The target is an Ig-like V-type domain of rat alpha-1B-glycoprotein, and the binder is an antibody Fv.

Target sequence: GPAPKPRLEALWKGKVPLGHEAIFQCHGHVPRVSMELVREGFKTPFWMASTTSTSAFLKLSFVGPQHTGNYSCRYTALSPFTFESGISDPVEVVVEGS

Starting design: VH: EVQLVESGAEVKKPGASVKVSCKASGYTFTDNGITWVRQAPGQGLEWMGWINPEYGNTNYAQRLQGRVTMTTDTSTSTAYMELRSLRSDDTAVYYCARGIYRRGGRYTIYFQPWGQGTLVTVSS VL: DIQMTQSPSSLSASVGDRVTITCRASQSILNLLNWYQQKPGKAPKLLISAADTLQSGVPSRFSGSGSGTDFTLTISSLQPDDFATYYCQQGFNTSLTFGQGTKLEIK

In silico complex, binder last:
């Protein structure tokens, strides 16, 4: 089965102003991972970042009302062995004016 | 066959803006990101930024932040790159390319195919 | 930004030679390094992804290796079609960067 799910943390409080960015931190459990910011119903990641540590920053940039919703992260270990994690519990993004 | 076809060459004066288009075909447009890369005469490749057509989110090269805007029109499968406040050192061939990202394998962002390139000349 | 430095900037070689081009990253990028070939007046063509994965249709004389900060592209027996400029590109993060290029010329 998949590796233990990461934890997605919002690095802001309240609503995100239109045209600004929402920055998250995804906390995994192993180093040397690729991390993705994802949303149910969408087939591509909103953002991805690779890291040599266990966590990475992920973001939504230039947000609009369509970006309001629930976001999760996942990681894939890149070396020495490739494996994928489960999906984090969601974090709600509320964009000002939505 | 996957193809990216760019708009024609442009000649601009310093201070003007240019908007280059990139029409995609042969795949589902929202499945992959679109990147823009430029190459000044006799110089190497400079990554400018990318856009995810499914969401509209972007990431721009730091040195171009504030001067570049990338957009897409999913109804026409077309990506756009607009560069403002042009200077003579913006003279370059501007390429669009499809960005490939593979889950479950080796995670890297690479580009194929590329558009044919659009020459933008900035001169007084 | 992650800076990618290629070496050499140019080289001359003969058909049949073994050629090695290197790429160094300013920080570890794991194995997330791609190689492209570009001929004059043409768009770049992807040769190798993820350090060592040869793209479909690319001759087996091309190979890649490396991880962390140091990577190599090797052409085992140079052919006339291989004279071009080669670029590395890191795919580690979304602020992508290319090496400055290596021009391979006929001797």
């Amino acid at each position: 089965g998949p590796a233990p799910k990461p934890r997605l943390e919002a690095l802001w409080k309240g609503k995100v102003p239109l045209g600004h960015e929402a920055i998250f931190q995804c906390h995994g459990h192993v180093p040397r991972v690729s991390m993705e910011l994802v949303r149910e119903g969408f087939k591509t990641p909103f953002w991805m970042a690779s890291t040599t540590s266990t966590s990475a920053f992920l973001k939504l940039s230039f947000v609009g009302p369509q970006h309001t919703g629930n976001y999760s992260c996942r990681y894939t270990a890149l070396s020495p062995f490739t494996f994928e994690s489960g999906i984090s519990d969601p974090v709600e993004v509320v964009v000002e004016g939505s | 066959e996957v193809q990216l076809v760019e708009s024609g060459a442009e000649v601009k004066k310093p201070g003007a803006s240019v908007k280059v288009s990139c029409k995609a075909s042969g795949y589902t447009f929202t499945d992959n990101g679109i990147t823009w890369v430029r190459q000044a005469p006799g110089q190497g490749l400079e990554w400018m930024g990318w856009i995810n057509p499914e969401y509209g989110n972007t990431n721009y090269a730091q040195r171009l932040q504030g001067r570049v805007t990338m957009t897409t029109d999913t109804s026409t499968s077309t990506a756009y790159m607009e560069l403002r406040s042009l200077r003579s050192d913006d003279t370059a061939v501007y390429y669009c390319a499809r960005g490939i990202y593979r889950r479950g394998g080796r995670y890297t962002i690479y580009f194929q195919p590329w558009g044919q390139g659009t020459l933008v000349t900035v001169s007084s | 930004d992650i800076q990618m430095t290629q070496s050499p900037s140019s080289l001359s070689a003969s058909v049949g030679d073994r050629v090695t081009i290197t790429c160094r990253a300013s920080q570890s990028i794991l194995n997330l390094l791609n190689w492209y070939q570009q001929k004059p007046g043409k768009a770049p063509k992807l040769l190798i992804s993820a350090a060592d994965t040869l793209q479909s249709g690319v001759p087996s004389r091309f190979s890649g290796s490396g991880s962390g900060t140091d990577f190599t592209l090797t052409i085992s027996s140079l052919q006339p079609d291989d004279f071009a400029t080669y670029y590395c590109q890191q795919g580690f993060n979304t602020s992508l960067t290319f090496g400055q290029g290596t021009k391979l010329e006929i001797k």

The site centers on the target's Phe42–Thr51 stretch and takes in Arg32, His67 and Arg74–Leu78. Numbering is sequential along each chain. Binder residues are marked VH or VL, and unmarked residues are the target's. All structures and binding changes here are computed, and none has been checked by measurement.

## Candidate 1

For VH D31G with VH E54Y, the predicted result is a large loss of binding relative to the starting design. In that design, VH Asp31 forms a salt bridge with Lys43, while VH Glu54 hydrogen-bonds to Thr44 and the Lys43–Thr44 backbone. Without these carboxylates the model cannot place the antibody reliably, so one or both probably anchor this loop.

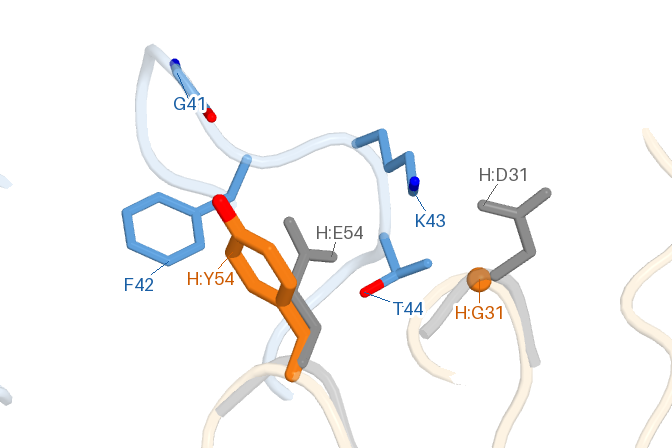
VH D31G and E54Y laid onto the earlier pose near Gly41–Thr44, with old side chains gray, new ones orange and target residues blue. Throughout, dashed lines are the polar contacts of just the one model drawn; some don't hold up in repeat predictions, and the text doesn't count them.

## Candidate 2

If VL L30I is made, binding is predicted to be better. VL Leu30 lies against Arg32 and Leu78, and isoleucine keeps both while adding Thr52. Branching nearer the backbone seems to fit this patch better. This becomes the best design so far.

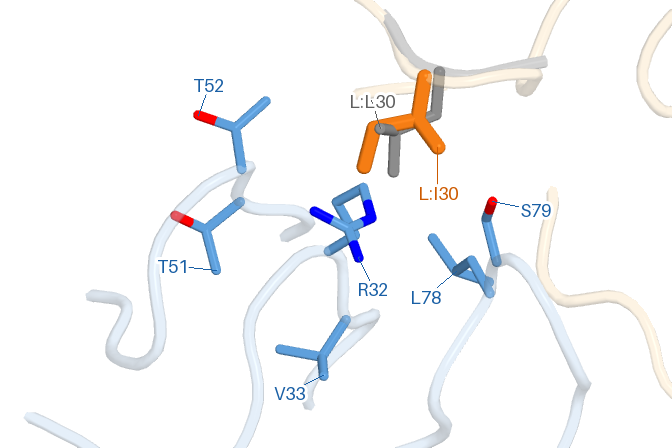
VL L30I with Arg32, Thr52 and Leu78.

## Candidate 3

According to the prediction, VH N57Q with VH Y101G makes the binder far worse at holding the target. The longer amide of VH Gln57 trades a hydrogen bond to the Phe46 backbone for bonds to His67 and the Ser61 backbone. Glycine, however, cannot cover Pro45 and Met48 as VH Tyr101 does, which is the likelier cost. The pair is dropped.

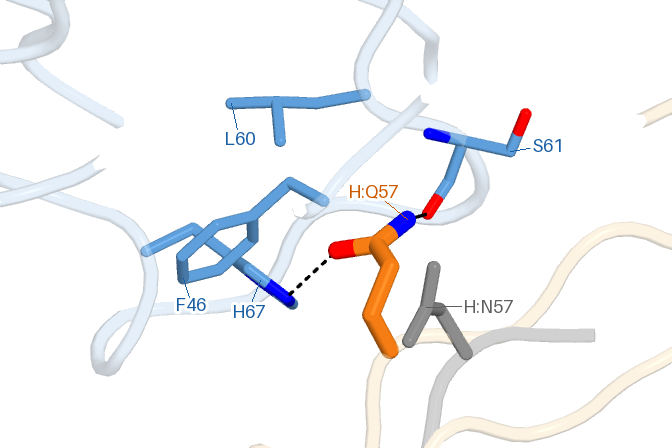
VH N57Q with Phe46, Leu60, Ser61 and His67.

## Candidate 4

When you put in VH Y55N and VH N57Q, predicted affinity rises sharply. VH Asn55 gives up the tyrosine's Thr44 contacts, stays against Phe42 and Phe46, and hydrogen-bonds to the Pro45 backbone. VH Gln57 again bonds to Ser61 and His67 and now rests on Phe46 and Leu60, while the VH Thr58 backbone also bonds to Ser61.

Amides can both donate and accept hydrogen bonds, which may suit this exposed backbone. The credit belongs to the pair, and both are carried forward.

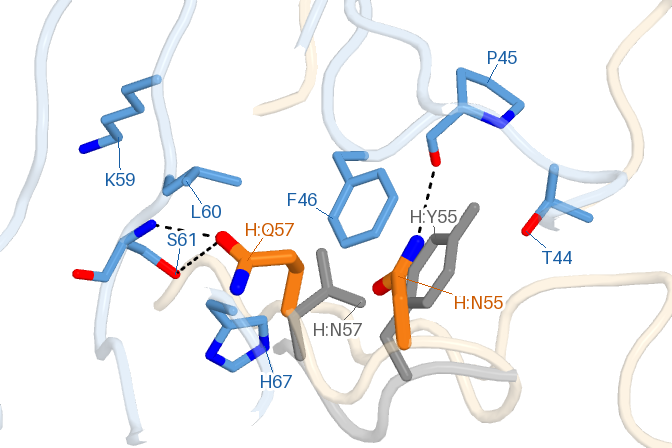
VH Y55N and N57Q with Pro45, Phe46, Ser61 and His67.

## Candidate 5

For VH I109N with VL L32E, the computed result is parity with the best design so far. Either residue at VH 109 only grazes Met48, and VL Glu32 sits more firmly against Leu78 than the leucine does. These contacts appear peripheral enough to tolerate polar side chains. Neither replacement is kept.

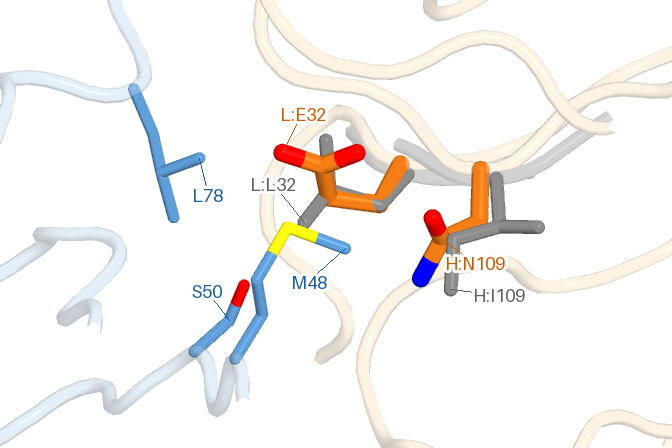
VH I109N and VL L32E with Met48, Ser50 and Leu78.

## Candidate 6

With VH Y101M and VL F92T, binding is expected to be poorer. VH Met101 keeps Pro45 but loses Met48. VL Phe92 covers Ser50 and Thr51 and hydrogen-bonds to Ser50 through its backbone, whereas threonine merely rests against Ser50. Either lost ring could be responsible, and both stay in the design.

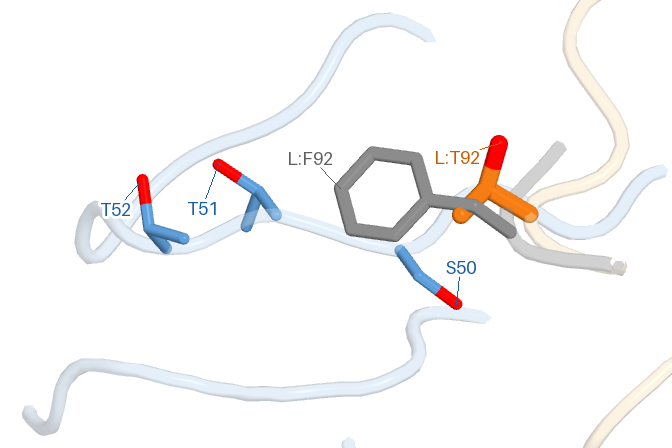
VL F92T with Ser50, Thr51 and Thr52.

## Candidate 7

The prediction is that VH N55F makes the binder much worse at holding the target. Phenylalanine still meets Phe42 and Phe46 and adds Gln66, but the bonds to the Pro45 backbone and His67 disappear. Nearby, VH Asn52 loses its bond to Thr44, and VH Glu54 its hold on Lys43.

This lone replacement suggests that a small polar side chain fits the network better than a ring, despite the aromatic neighbors. VH Asn55 stays.

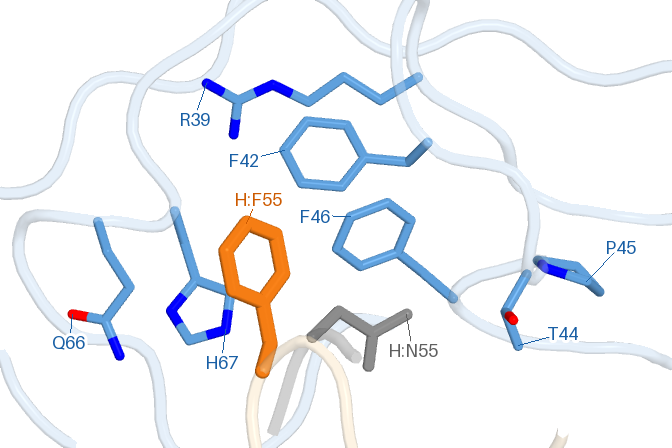
VH N55F with Phe42, Pro45, Phe46, Gln66 and His67.

## Candidate 8

Put in VH T58V and VL F92M, and modelled affinity falls. VH Val58 touches Phe62, but the Ser61 bond made by VH Thr58 goes, as does one from VH Gln57. VL Met92 keeps the backbone pairing with Ser50 but loses Thr51. New contacts elsewhere, including a salt bridge from VH Arg103 to Glu84, apparently do not compensate, so the pair is dropped.

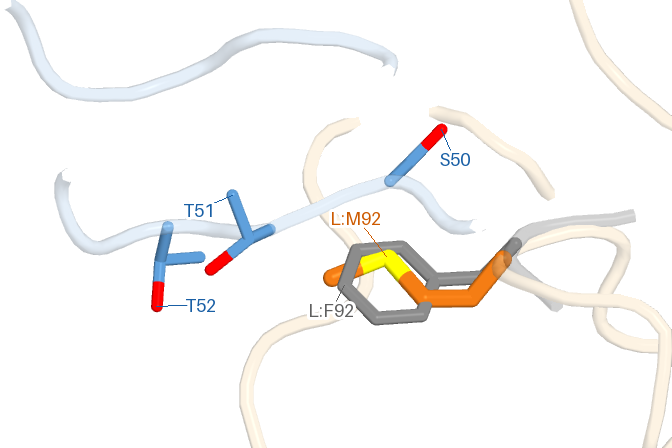
VL F92M with Ser50, Thr51 and Thr52.

## Candidate 9

For VH N52A with VH E54A, the predicted result is a large loss against the best design so far. The original side chains hydrogen-bond to Thr44 and the Lys43–Pro45 backbone, which alanine's methyl group cannot do. As in candidate 1, no reliable binding position emerges. Both candidates remove VH Glu54, making it a suspect, though it is never changed alone.

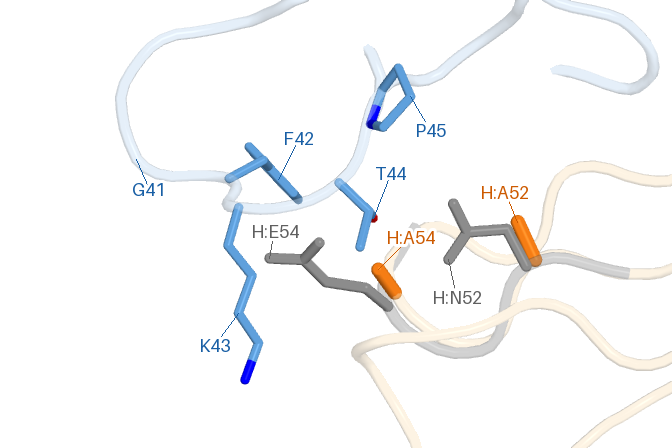
VH N52A and E54A laid onto the earlier pose near Gly41–Pro45.

## Candidate 10

If VH G104N and VH G105A are made, predicted binding is comparable. The glycines only skim the surface around Thr76, and their successors touch Thr82 and its surroundings just as lightly. This part of CDR-H3 seems to have spare room with little to grip. The glycines stay.

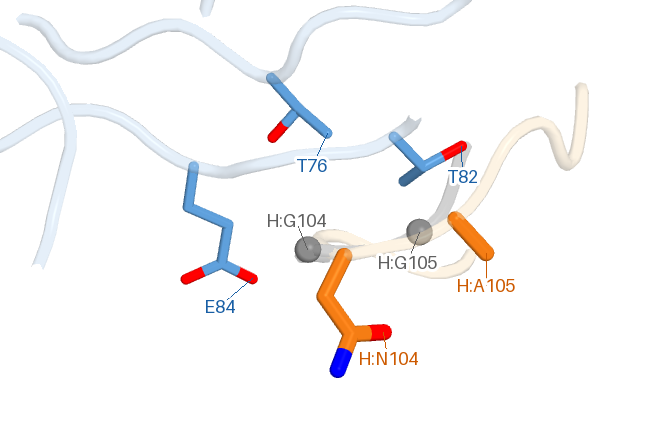
VH G104N and G105A with Thr76, Thr82 and Glu84.

## Candidate 11

According to the prediction, VH G104D with VH Y107H leaves the binder no better or worse at holding the target. VH Asp104 finds no lasting partner. VH His107 lies against Thr76 and Leu78, where the tyrosine meets Ser34, so one contact may simply offset another. Neither replacement is kept.

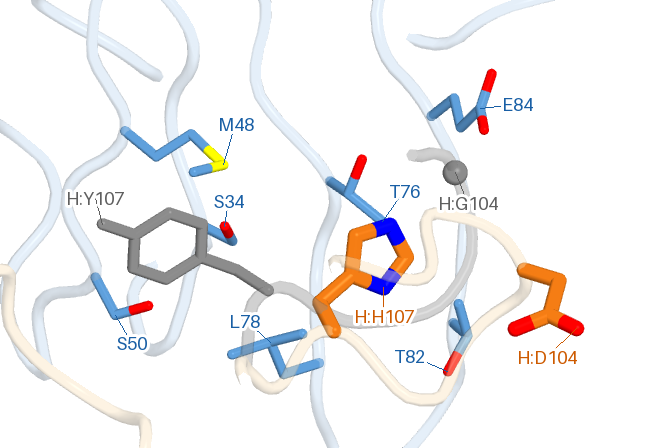
VH G104D and Y107H with Ser34, Thr76 and Leu78.

## Candidate 12

When you introduce VH D31S and VL F92I, computed affinity drops. Uncharged VH Ser31 forfeits the Lys43 salt bridge and only brushes Thr44. VL Ile92 keeps the backbone pairing with Ser50 but loses Thr51, and VH Asn55 loses its bonds to Pro45 and His67. The cost cannot be pinned on either replacement, and both are dropped.

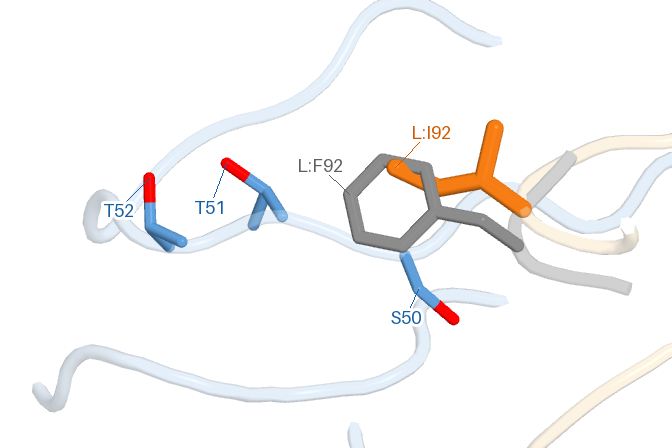
VL F92I with Ser50, Thr51 and Thr52.

## Candidate 13

For VL N31D, the prediction is parity with the best design so far. The asparagine has no persistent contact, and aspartate only grazes Ser79. The new charge presumably has nothing to pair with, and it is not kept.

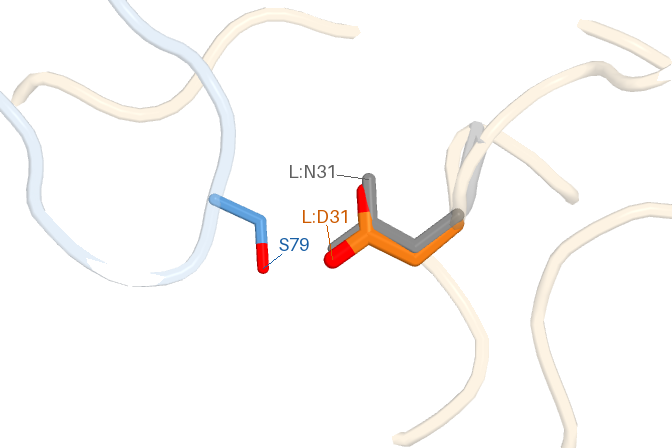
VL N31D with Ser79.

## Candidate 14

With VL G91V and VL T94P, binding is expected to be better. VL Thr94 only brushes Trp47 and Met48, whereas proline settles against Trp47, a common pairing of proline with an aromatic ring. VL Val91, like the glycine, stays off the target. Elsewhere, VH Arg103 gains the Glu84 salt bridge and VH Tyr107 meets Thr76.

Both replacements restrict backbone freedom and may steady CDR-L3, though their shares cannot be separated. Both are carried forward.

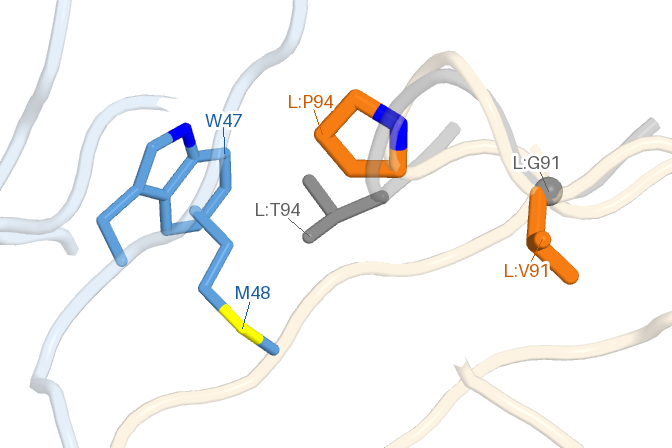
VL G91V and T94P with Trp47 and Met48.

## Candidate 15

In the prediction, VL N31Q makes the binder neither better nor worse at holding the target. A faint touch on Leu78 becomes an equally faint one on Ser79. As with aspartate, the position seems too peripheral to matter, so VL Asn31 stays.

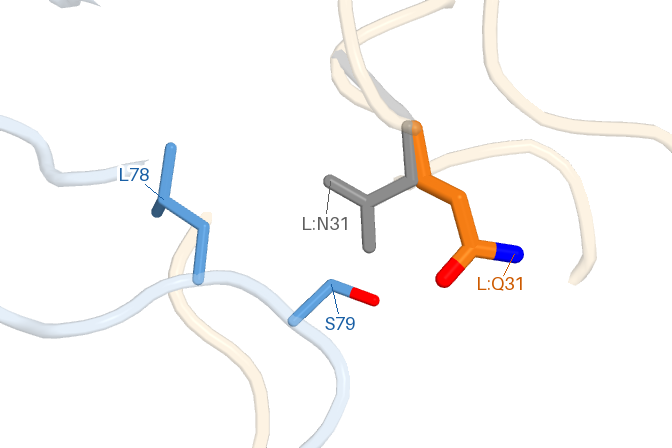
VL N31Q with Leu78 and Ser79.

## The final design and what the target favors

The overall best is candidate 14, combining VH Y55N and N57Q with VL L30I, G91V and T94P. It is predicted to bind far better than the starting design, with a confidently modelled interface.

Final design: VH: EVQLVESGAEVKKPGASVKVSCKASGYTFTDNGITWVRQAPGQGLEWMGWINPENGQTNYAQRLQGRVTMTTDTSTSTAYMELRSLRSDDTAVYYCARGIYRRGGRYTIYFQPWGQGTLVTVSS VL: DIQMTQSPSSLSASVGDRVTITCRASQSIINLLNWYQQKPGKAPKLLISAADTLQSGVPSRFSGSGSGTDFTLTISSLQPDDFATYYCQQVFNPSLTFGQGTKLEIK

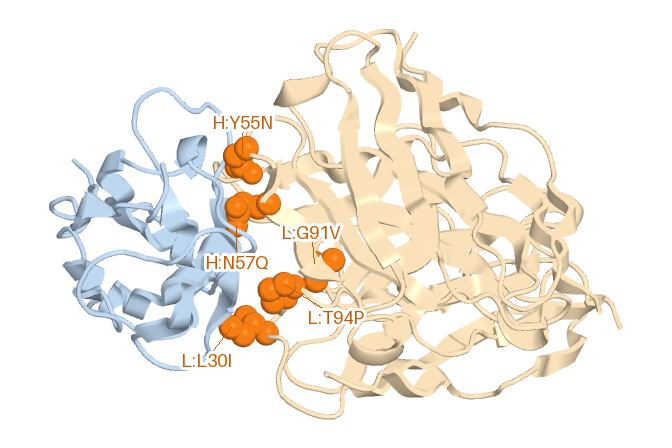
The whole final complex, with the target pale blue, the binder pale orange and side chains that differ from the start as orange spheres.

The predictions favor a polar network from CDR-H2. VH Asn52 and Glu54 hold Lys43–Pro45, helped by the charge of VH Asp31 in CDR-H1, while amides at VH 55 and 57 reach Pro45, Ser61 and His67. Avoid phenylalanine at VH 55, and avoid stripping the neighboring hydrogen-bonding groups.

Around that network, they favor well-fitted rings and nonpolar side chains: VH Tyr101 over Pro45 and Met48, VL Phe92 along Ser50–Thr52, and VL Ile30 among Arg32, Thr52 and Leu78. VL Pro94, introduced with VL Val91, joins VH Trp50 against Trp47. Every candidate that removes the ring at VH 101 or VL 92 fares worse, although always alongside a second replacement.

The replacements tried at VH 104, 105, 107 and 109 and at VL 31 and 32 make little predicted difference. The modelled gains come instead from a closer nonpolar fit and from hydrogen-bonding side chains of the right length.